# Substitutions in a minibinder against biotin--[acetyl-CoA-carboxylase] ligase

The target is biotin--[acetyl-CoA-carboxylase] ligase from Actinomycetota, or possibly one domain of it.

Target sequence: MRQDRFDLLPAQCSSHGGPSLRPVDSLAREAVVPRLRGRFGREYLYVESTPSTQLLLSPDAPEGAVVVAGEQTAGRGRLGRRWLAPAGTSLLCSVQLRPRVDSRRLPELTRVAARACGEAIEAVTGLAPEIKQPNDLLVGGRKVAGVLAEAREDRVVLGIGINVNIDAADLPQDVDLPATSLLVETGRTDRAELLVELLERLERRYKSWLSG

Starting binder: QDEVDGFLKFVRSVLKALGIDDPDEIVDEVKKQIEEDDPDEIVVTVEDPDGIRIEFAKIPDYARRR

In silico complex, binder last:
Amino acid sequence: MRQDRFDLLPAQCSSHGGPSLRPVDSLAREAVVPRLRGRFGREYLYVESTPSTQLLLSPDAPEGAVVVAGEQTAGRGRLGRRWLAPAGTSLLCSVQLRPRVDSRRLPELTRVAARACGEAIEAVTGLAPEIKQPNDLLVGGRKVAGVLAEAREDRVVLGIGINVNIDAADLPQDVDLPATSLLVETGRTDRAELLVELLERLERRYKSWLSG
Amino acid sequence: QDEVDGFLKFVRSVLKALGIDDPDEIVDEVKKQIEEDDPDEIVVTVEDPDGIRIEFAKIPDYARRR
């Protein structure tokens, strides 16, 4: 059976149709890609819903390719822990890295990402998160973000999740580490602006880390 | 040119992983359109079998200089 023609869209098409009844997702390509200043995110995949952004970075993805989800239906965390954010409220992304370094250095990438994440949050909101080793960012002792680095044979898939616009009532309950969000701590935050800042700072810190 | 080829390889592999029919045909058509139209932005939008929208985007280096 032949492929359904609805699956083909022209490469030049930058429009997805007429006016929307809801605001455009702030992490869709038109809100992010034109604002990127470095190489990270030059290959950009937005997916409406996925079990995990980590799963979509194939071995063929070039270094700096970014996957962003509108919704992640099955989260991943360190040691199999999970948390699920309401759709449209968080920044959920994965970045492809191909560091040519001794594999014993690869665990250092969680600190590289955590520092970049903290800097991006501070730049956009003025909050200064504390880094709780190895991979949590805290505001007032409450988790606002997490980092996950997954090594593959020839690459690292770096996952970053930030609790951006989650209302207090929707934060994870009955957990050992209390959670918060940027919304709770300072107000609504532009997720696209945050992503642009994150990718710039991550790229800068990653390049510095490769050198050292 | 090489950057576009790398992007299209990424597109092909994701389409295959998601079970999209004829991923090579999709990528070949996109590549043909890029060669014919020299676009300012490459956008590939598909739906997976469950109706989930998936969008790849790249602004090629030749377009960024404008």

All structures and binding effects here are computer predictions, not measurements.

## Design 1: G to R at position 6, E to R at position 47

What do arginines in the starting binder's first helix and first strand do?

Prediction: Predicted binding is improved. Binder G6 only brushes target D60 and P62, whereas R6 lies near the like-charged target R98. Binder R47 grazes target R5 and E48, where E47 has no lasting contact. Elsewhere, binder I54 gains packing on target V47, and binder K9 loses its salt bridge to target D60. These mixed changes do not clearly explain the gain. This becomes the working design.

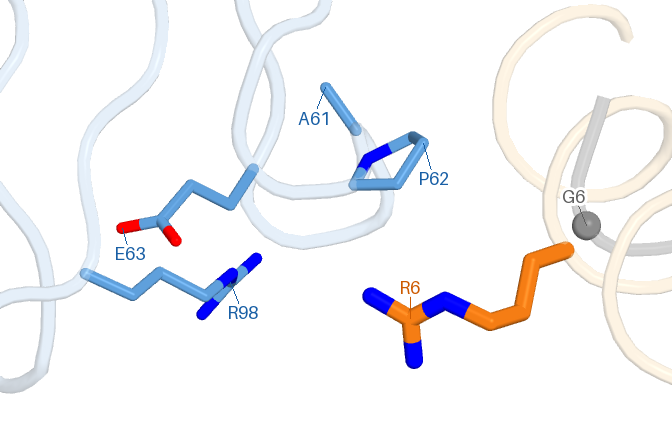
G to R at position 6 near target P62 and R98, with the old side chain gray, the new one orange and target residues blue. Each close-up shows one of several predicted models, with close polar atoms joined by dashes; the description keeps to bonds found in a majority of the models.

## Design 2: F to L at position 7, E to W at position 29

How does the binder fare when its first helix loses an aromatic side chain and its second gains one?

Prediction: It scores far below the working design, and neither substitution is kept. Beforehand, binder F7 rests against target E43 and binder E29 against target L8. The variant cannot be placed reliably, so the lost ring, the added bulk or both could be responsible.

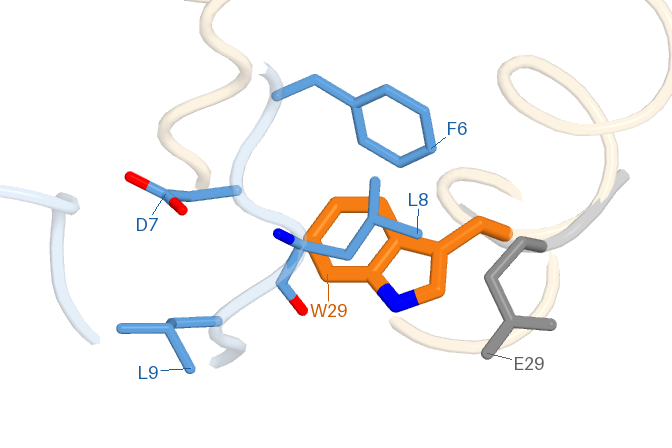
E to W at position 29, overlaid on the earlier pose, near target F6, D7, L8 and L9.

## Design 3: F to L at position 56, A to S at position 57

What follows from changing these neighbours in the binder's second strand?

Prediction: Predicted binding is much weaker, so the working design stays. In it, binder F56 lies against target L45, while binder A57 touches target R29 and pairs its backbone with target Y44. The variant has no dependable pose. Leucine may fill the ring's space poorly, but this pair cannot separate the two effects.

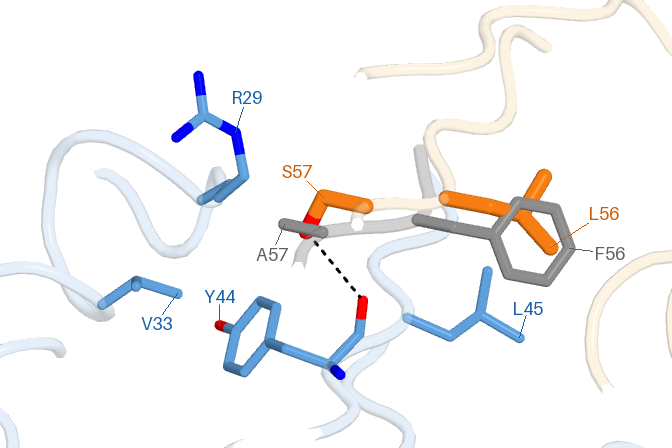
F to L at position 56 and A to S at position 57, with target R29, V33, Y44 and L45.

## Design 4: A to M at position 17

Does a longer side chain in the binder's first helix matter?

Prediction: The substitution is expected to help. Binder A17 makes no steady contact, but M17 reaches target L56, although binder F10 loses its contact with target L57. Flexible, nonpolar methionine probably covers a hydrophobic surface beyond alanine's reach. M17 joins the working design.

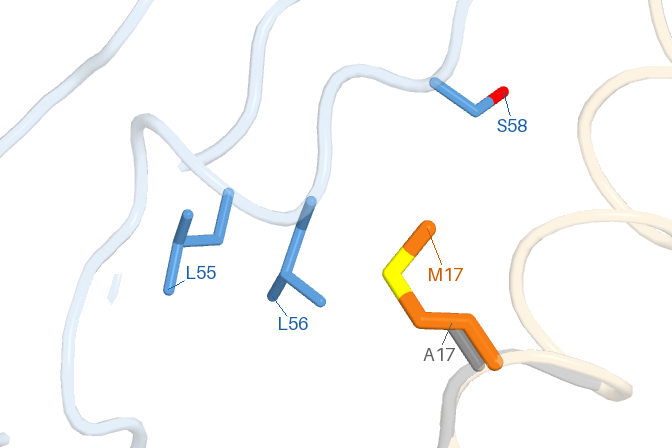
A to M at position 17, with target L55, L56 and S58.

## Design 5: V to Q at position 43

What happens when an amide replaces valine in the binder's first strand?

Prediction: The design ranks worse and is dropped. Binder Q43 keeps valine's packing on target R29 and adds a hydrogen bond to it. Binder R6 also gains contacts with target E43, D60 and P62. However, binder F10 loses target L45 and P62, and binder S13 loses target D60. That lost packing may outweigh the new polar bonds.

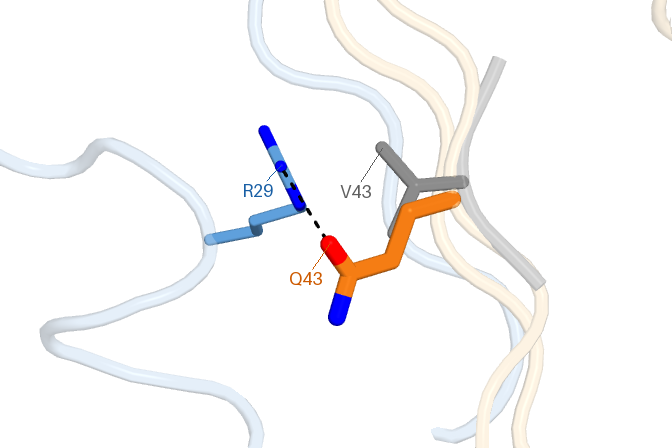
V to Q at position 43, beside target R29.

## Design 6: E to D at position 41, I to L at position 59

How do two conservative substitutions in the binder's loops compare with the working design?

Prediction: Predicted binding is greatly reduced, and both are discarded. Binder E41 packs and forms a salt bridge with target R29; D41 does neither, presumably because it is shorter. Binder L59 retains the contact with target V33 and adds packing and a backbone hydrogen bond with target R42. The pose shifts, and the binder's first helix loses packing on target P62 and D60. Either substitution could drive the loss.

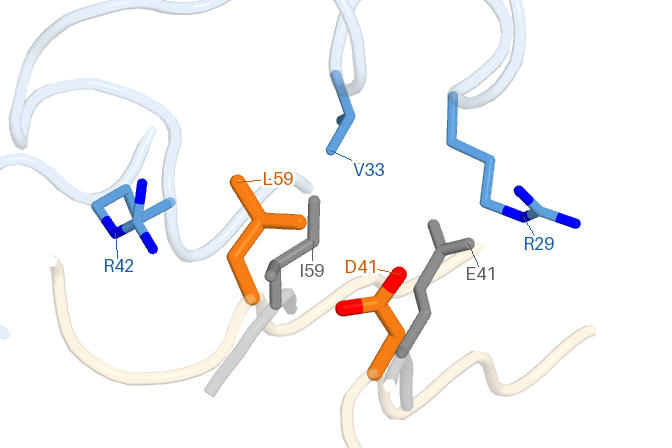
E to D at position 41 and I to L at position 59, with target R29, V33 and R42.

## Design 7: F to W at position 10, A to S at position 57

What comes of a larger ring in the binder's first helix together with serine in its second strand?

Prediction: The pair scores above the working design and is carried forward. Binder F10 touches target L45, A61 and P62. In a shifted pose, W10 keeps these, adds target E43, L57, D60, A65 and V67, and hydrogen-bonds to the backbone of target L56. Binder S57 makes the same contacts as alanine, and binder K58 gains packing on target E43. Tryptophan's broad ring and NH donor plausibly suit this largely nonpolar pocket, though it is not tested alone.

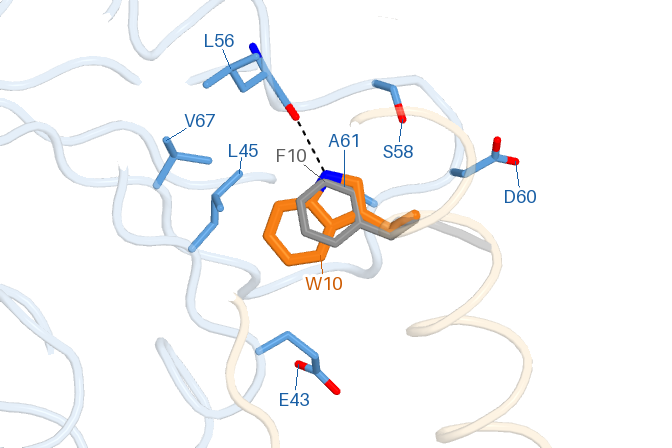
F to W at position 10, with the old binder overlaid on the new pose, among target E43, L45, L56, A61 and V67.

## Design 8: L to F at position 18, V to I at position 43

What is the effect of larger hydrophobic residues in the binder's first helix and first strand?

Prediction: Predicted binding is essentially unchanged, so neither is adopted. Binder F18 keeps leucine's contact with target L56 and adds target V47. Binder I43 still meets target R29, adding packing on target R5 and backbone bonds to target D4 and F6. A salt bridge forms between binder R47 and target E48, while one between binder E55 and target R29 disappears. Gains and losses may cancel.

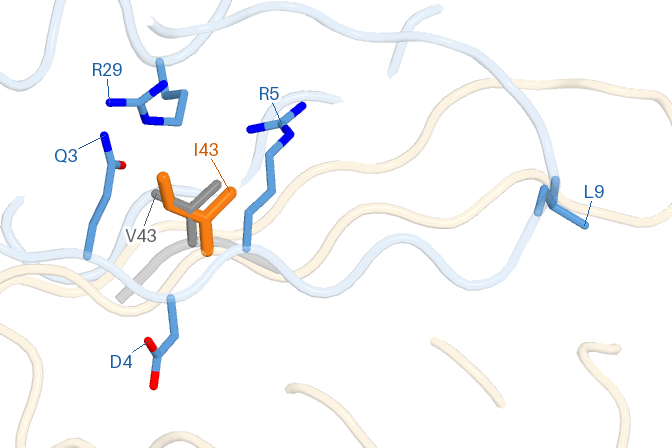
V to I at position 43, with target D4, R5, L9 and R29.

## Design 9: K to R at position 9

Does the choice of basic residue matter here in the binder's first helix?

Prediction: The design ranks about level, and lysine stays. Both side chains lie against target D60, and arginine adds a salt bridge. Competition from water may leave that bridge worth little.

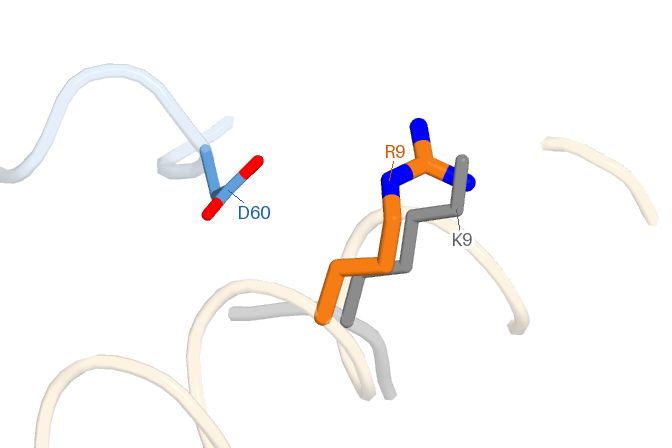
K to R at position 9, beside target D60.

## Design 10: K to P at position 58, D to L at position 61

How does the binder respond to proline in its second strand and leucine in its third helix?

Prediction: The pair is expected to hurt badly and is not kept. In the working design, binder K58 forms a salt bridge with target E43, and binder D61 with target R42. The variant yields no trustworthy pose. Both charges are gone, and proline, lacking a backbone NH, may also distort the strand.

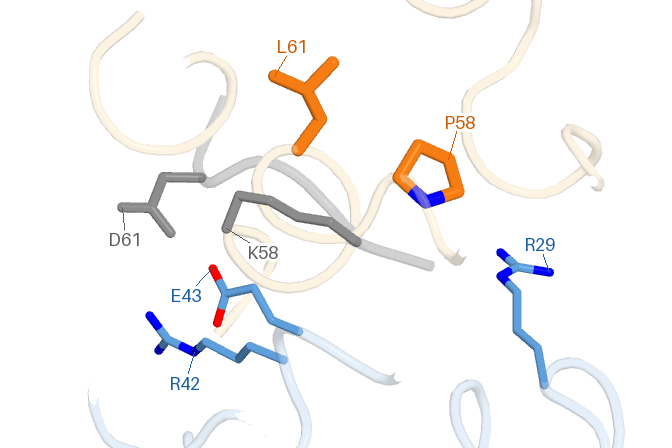
K to P at position 58 and D to L at position 61, with target R29, R42 and E43.

## Design 11: Q to R at position 33, T to I at position 45

What do a charge in the binder's second helix and a nonpolar residue in its first strand bring?

Prediction: Predicted binding is about the same, and the working design stands. Binder position 33 has no stable target contact either way. Binder T45 skims target D7 and L8, and I45 skims target R5, F6, D7 and C13. Binder E55 trades its packing and salt bridge with target R29 for packing on target Y46. Both substituted sites appear peripheral.

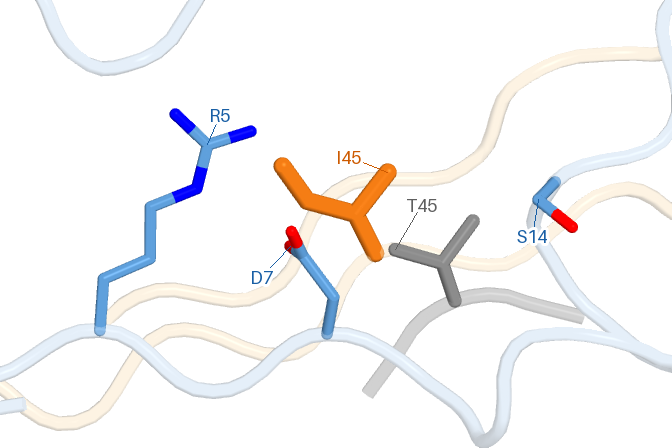
T to I at position 45, with target R5, D7 and S14.

## Design 12: K to R at position 9, V to I at position 44

What if this arginine accompanies a larger residue in the binder's first strand?

Prediction: The design scores on a par with the working design, which is retained. Binder R9 again bridges to target D60, and binder I44 just reaches target D7, where valine has no steady contact. As the pose shifts, binder R6 and V14 gain contacts, but binder W10 loses target P62 and binder E55 loses its bridge to target R29, perhaps an even trade.

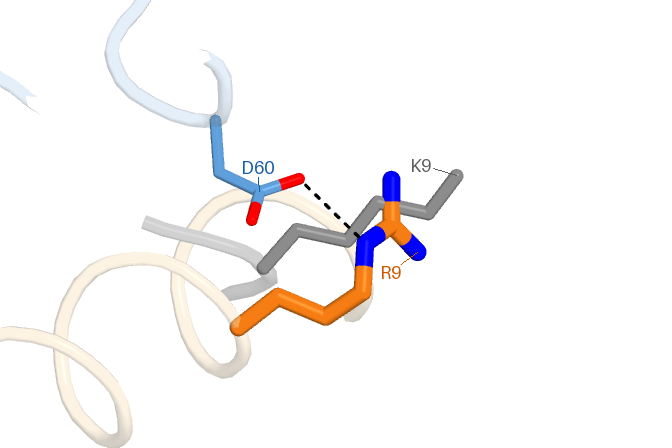
K to R at position 9, with target D60.

## Design 13: L to A at position 18, E to D at position 55

Where do shorter side chains in the first helix and second strand leave the binder?

Prediction: It ranks far worse, and the pair is set aside. Binder L18 covers target L56, while binder E55 forms a salt bridge and a hydrogen bond with target R29 and pairs its backbone with target Y46. The shorter side chains may fail to reach their partners, but the variant's placement is too uncertain to tell.

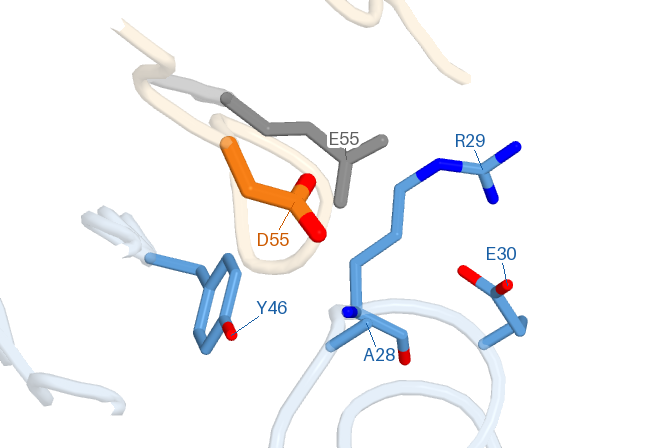
E to D at position 55, overlaid on the earlier pose, with target A28, R29, E30 and Y46.

## Design 14: V to I at position 43

What does this substitution in the binder's first strand do alone?

Prediction: Predicted binding is effectively unchanged, so valine remains. Both residues rest on target R29, and the backbone bonds of design 8 do not recur. The extra carbon seems to add nothing useful.

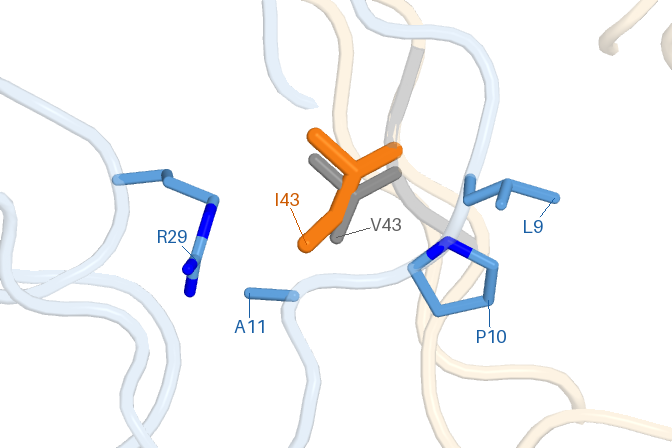
V to I at position 43, with target L9, P10, A11 and R29.

## Design 15: I to V at position 26, V to Y at position 44

How does a smaller residue in the binder's second helix combine with a ring in its first strand?

Prediction: Predicted binding is weaker, and neither substitution is kept. Binder V26 loses the contact I26 makes with target L8, and binder Y44, like valine, finds no steady partner. The pose shifts, possibly because of the lost packing or the tyrosine's bulk.

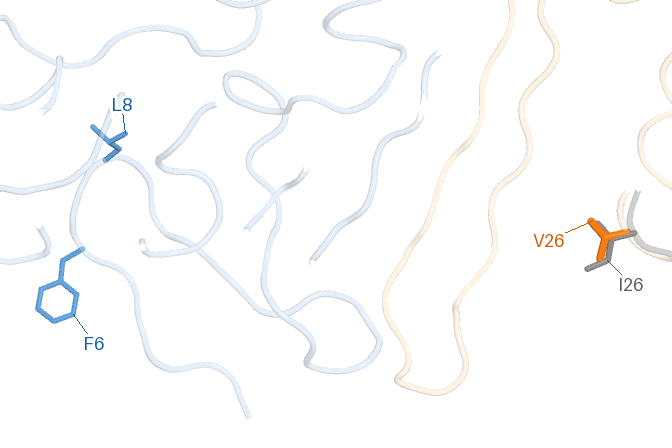
I to V at position 26, with target F6 and L8.

## The final design

Design 7 is the best overall and ranks far better than the start. It carries G to R at position 6, F to W at position 10, A to M at position 17, E to R at position 47 and A to S at position 57.

Final binder: QDEVDRFLKWVRSVLKMLGIDDPDEIVDEVKKQIEEDDPDEIVVTVRDPDGIRIEFSKIPDYARRR

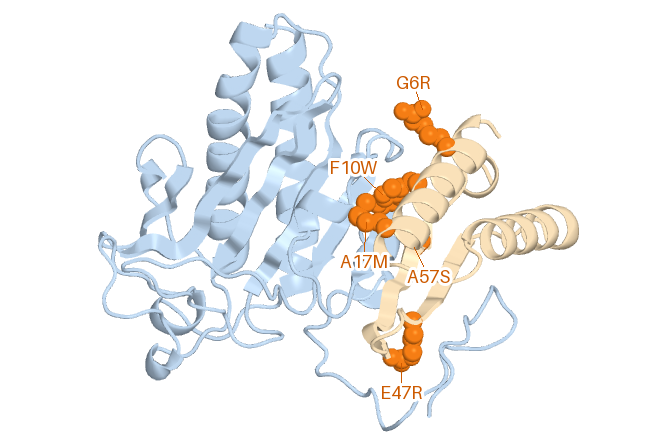
The final complex, with the target pale blue, the binder pale orange and side chains that differ from the start as orange spheres.

## What this target wants from a binder

The predictions favor hydrophobic packing from the binder's first helix: tryptophan at position 10, in the pocket around target L45, A61 and V67, and a sizeable nonpolar residue at 18, by target L56. Methionine is favored over alanine at binder position 17, although its contact with target L56 does not persist in the final model.

They also favor an intact second strand, with binder positions 53, 55 and 57 pairing backbones with target E48, Y46 and Y44, and binder F56 against target L45. Around it, the best design keeps complementary charges: binder E41 and E55 at target R29, binder K58 at target E43, and binder D61 at target R42. Valine or isoleucine suits binder position 43 better than glutamine.

The changes to avoid, each seen only within a pair, are shortening binder E41 or E55, shrinking binder F7, L18, I26 or F56, and replacing binder K58 with proline or D61 with leucine. Extra peripheral contacts, such as a salt bridge from binder position 9, bring no clear predicted gain.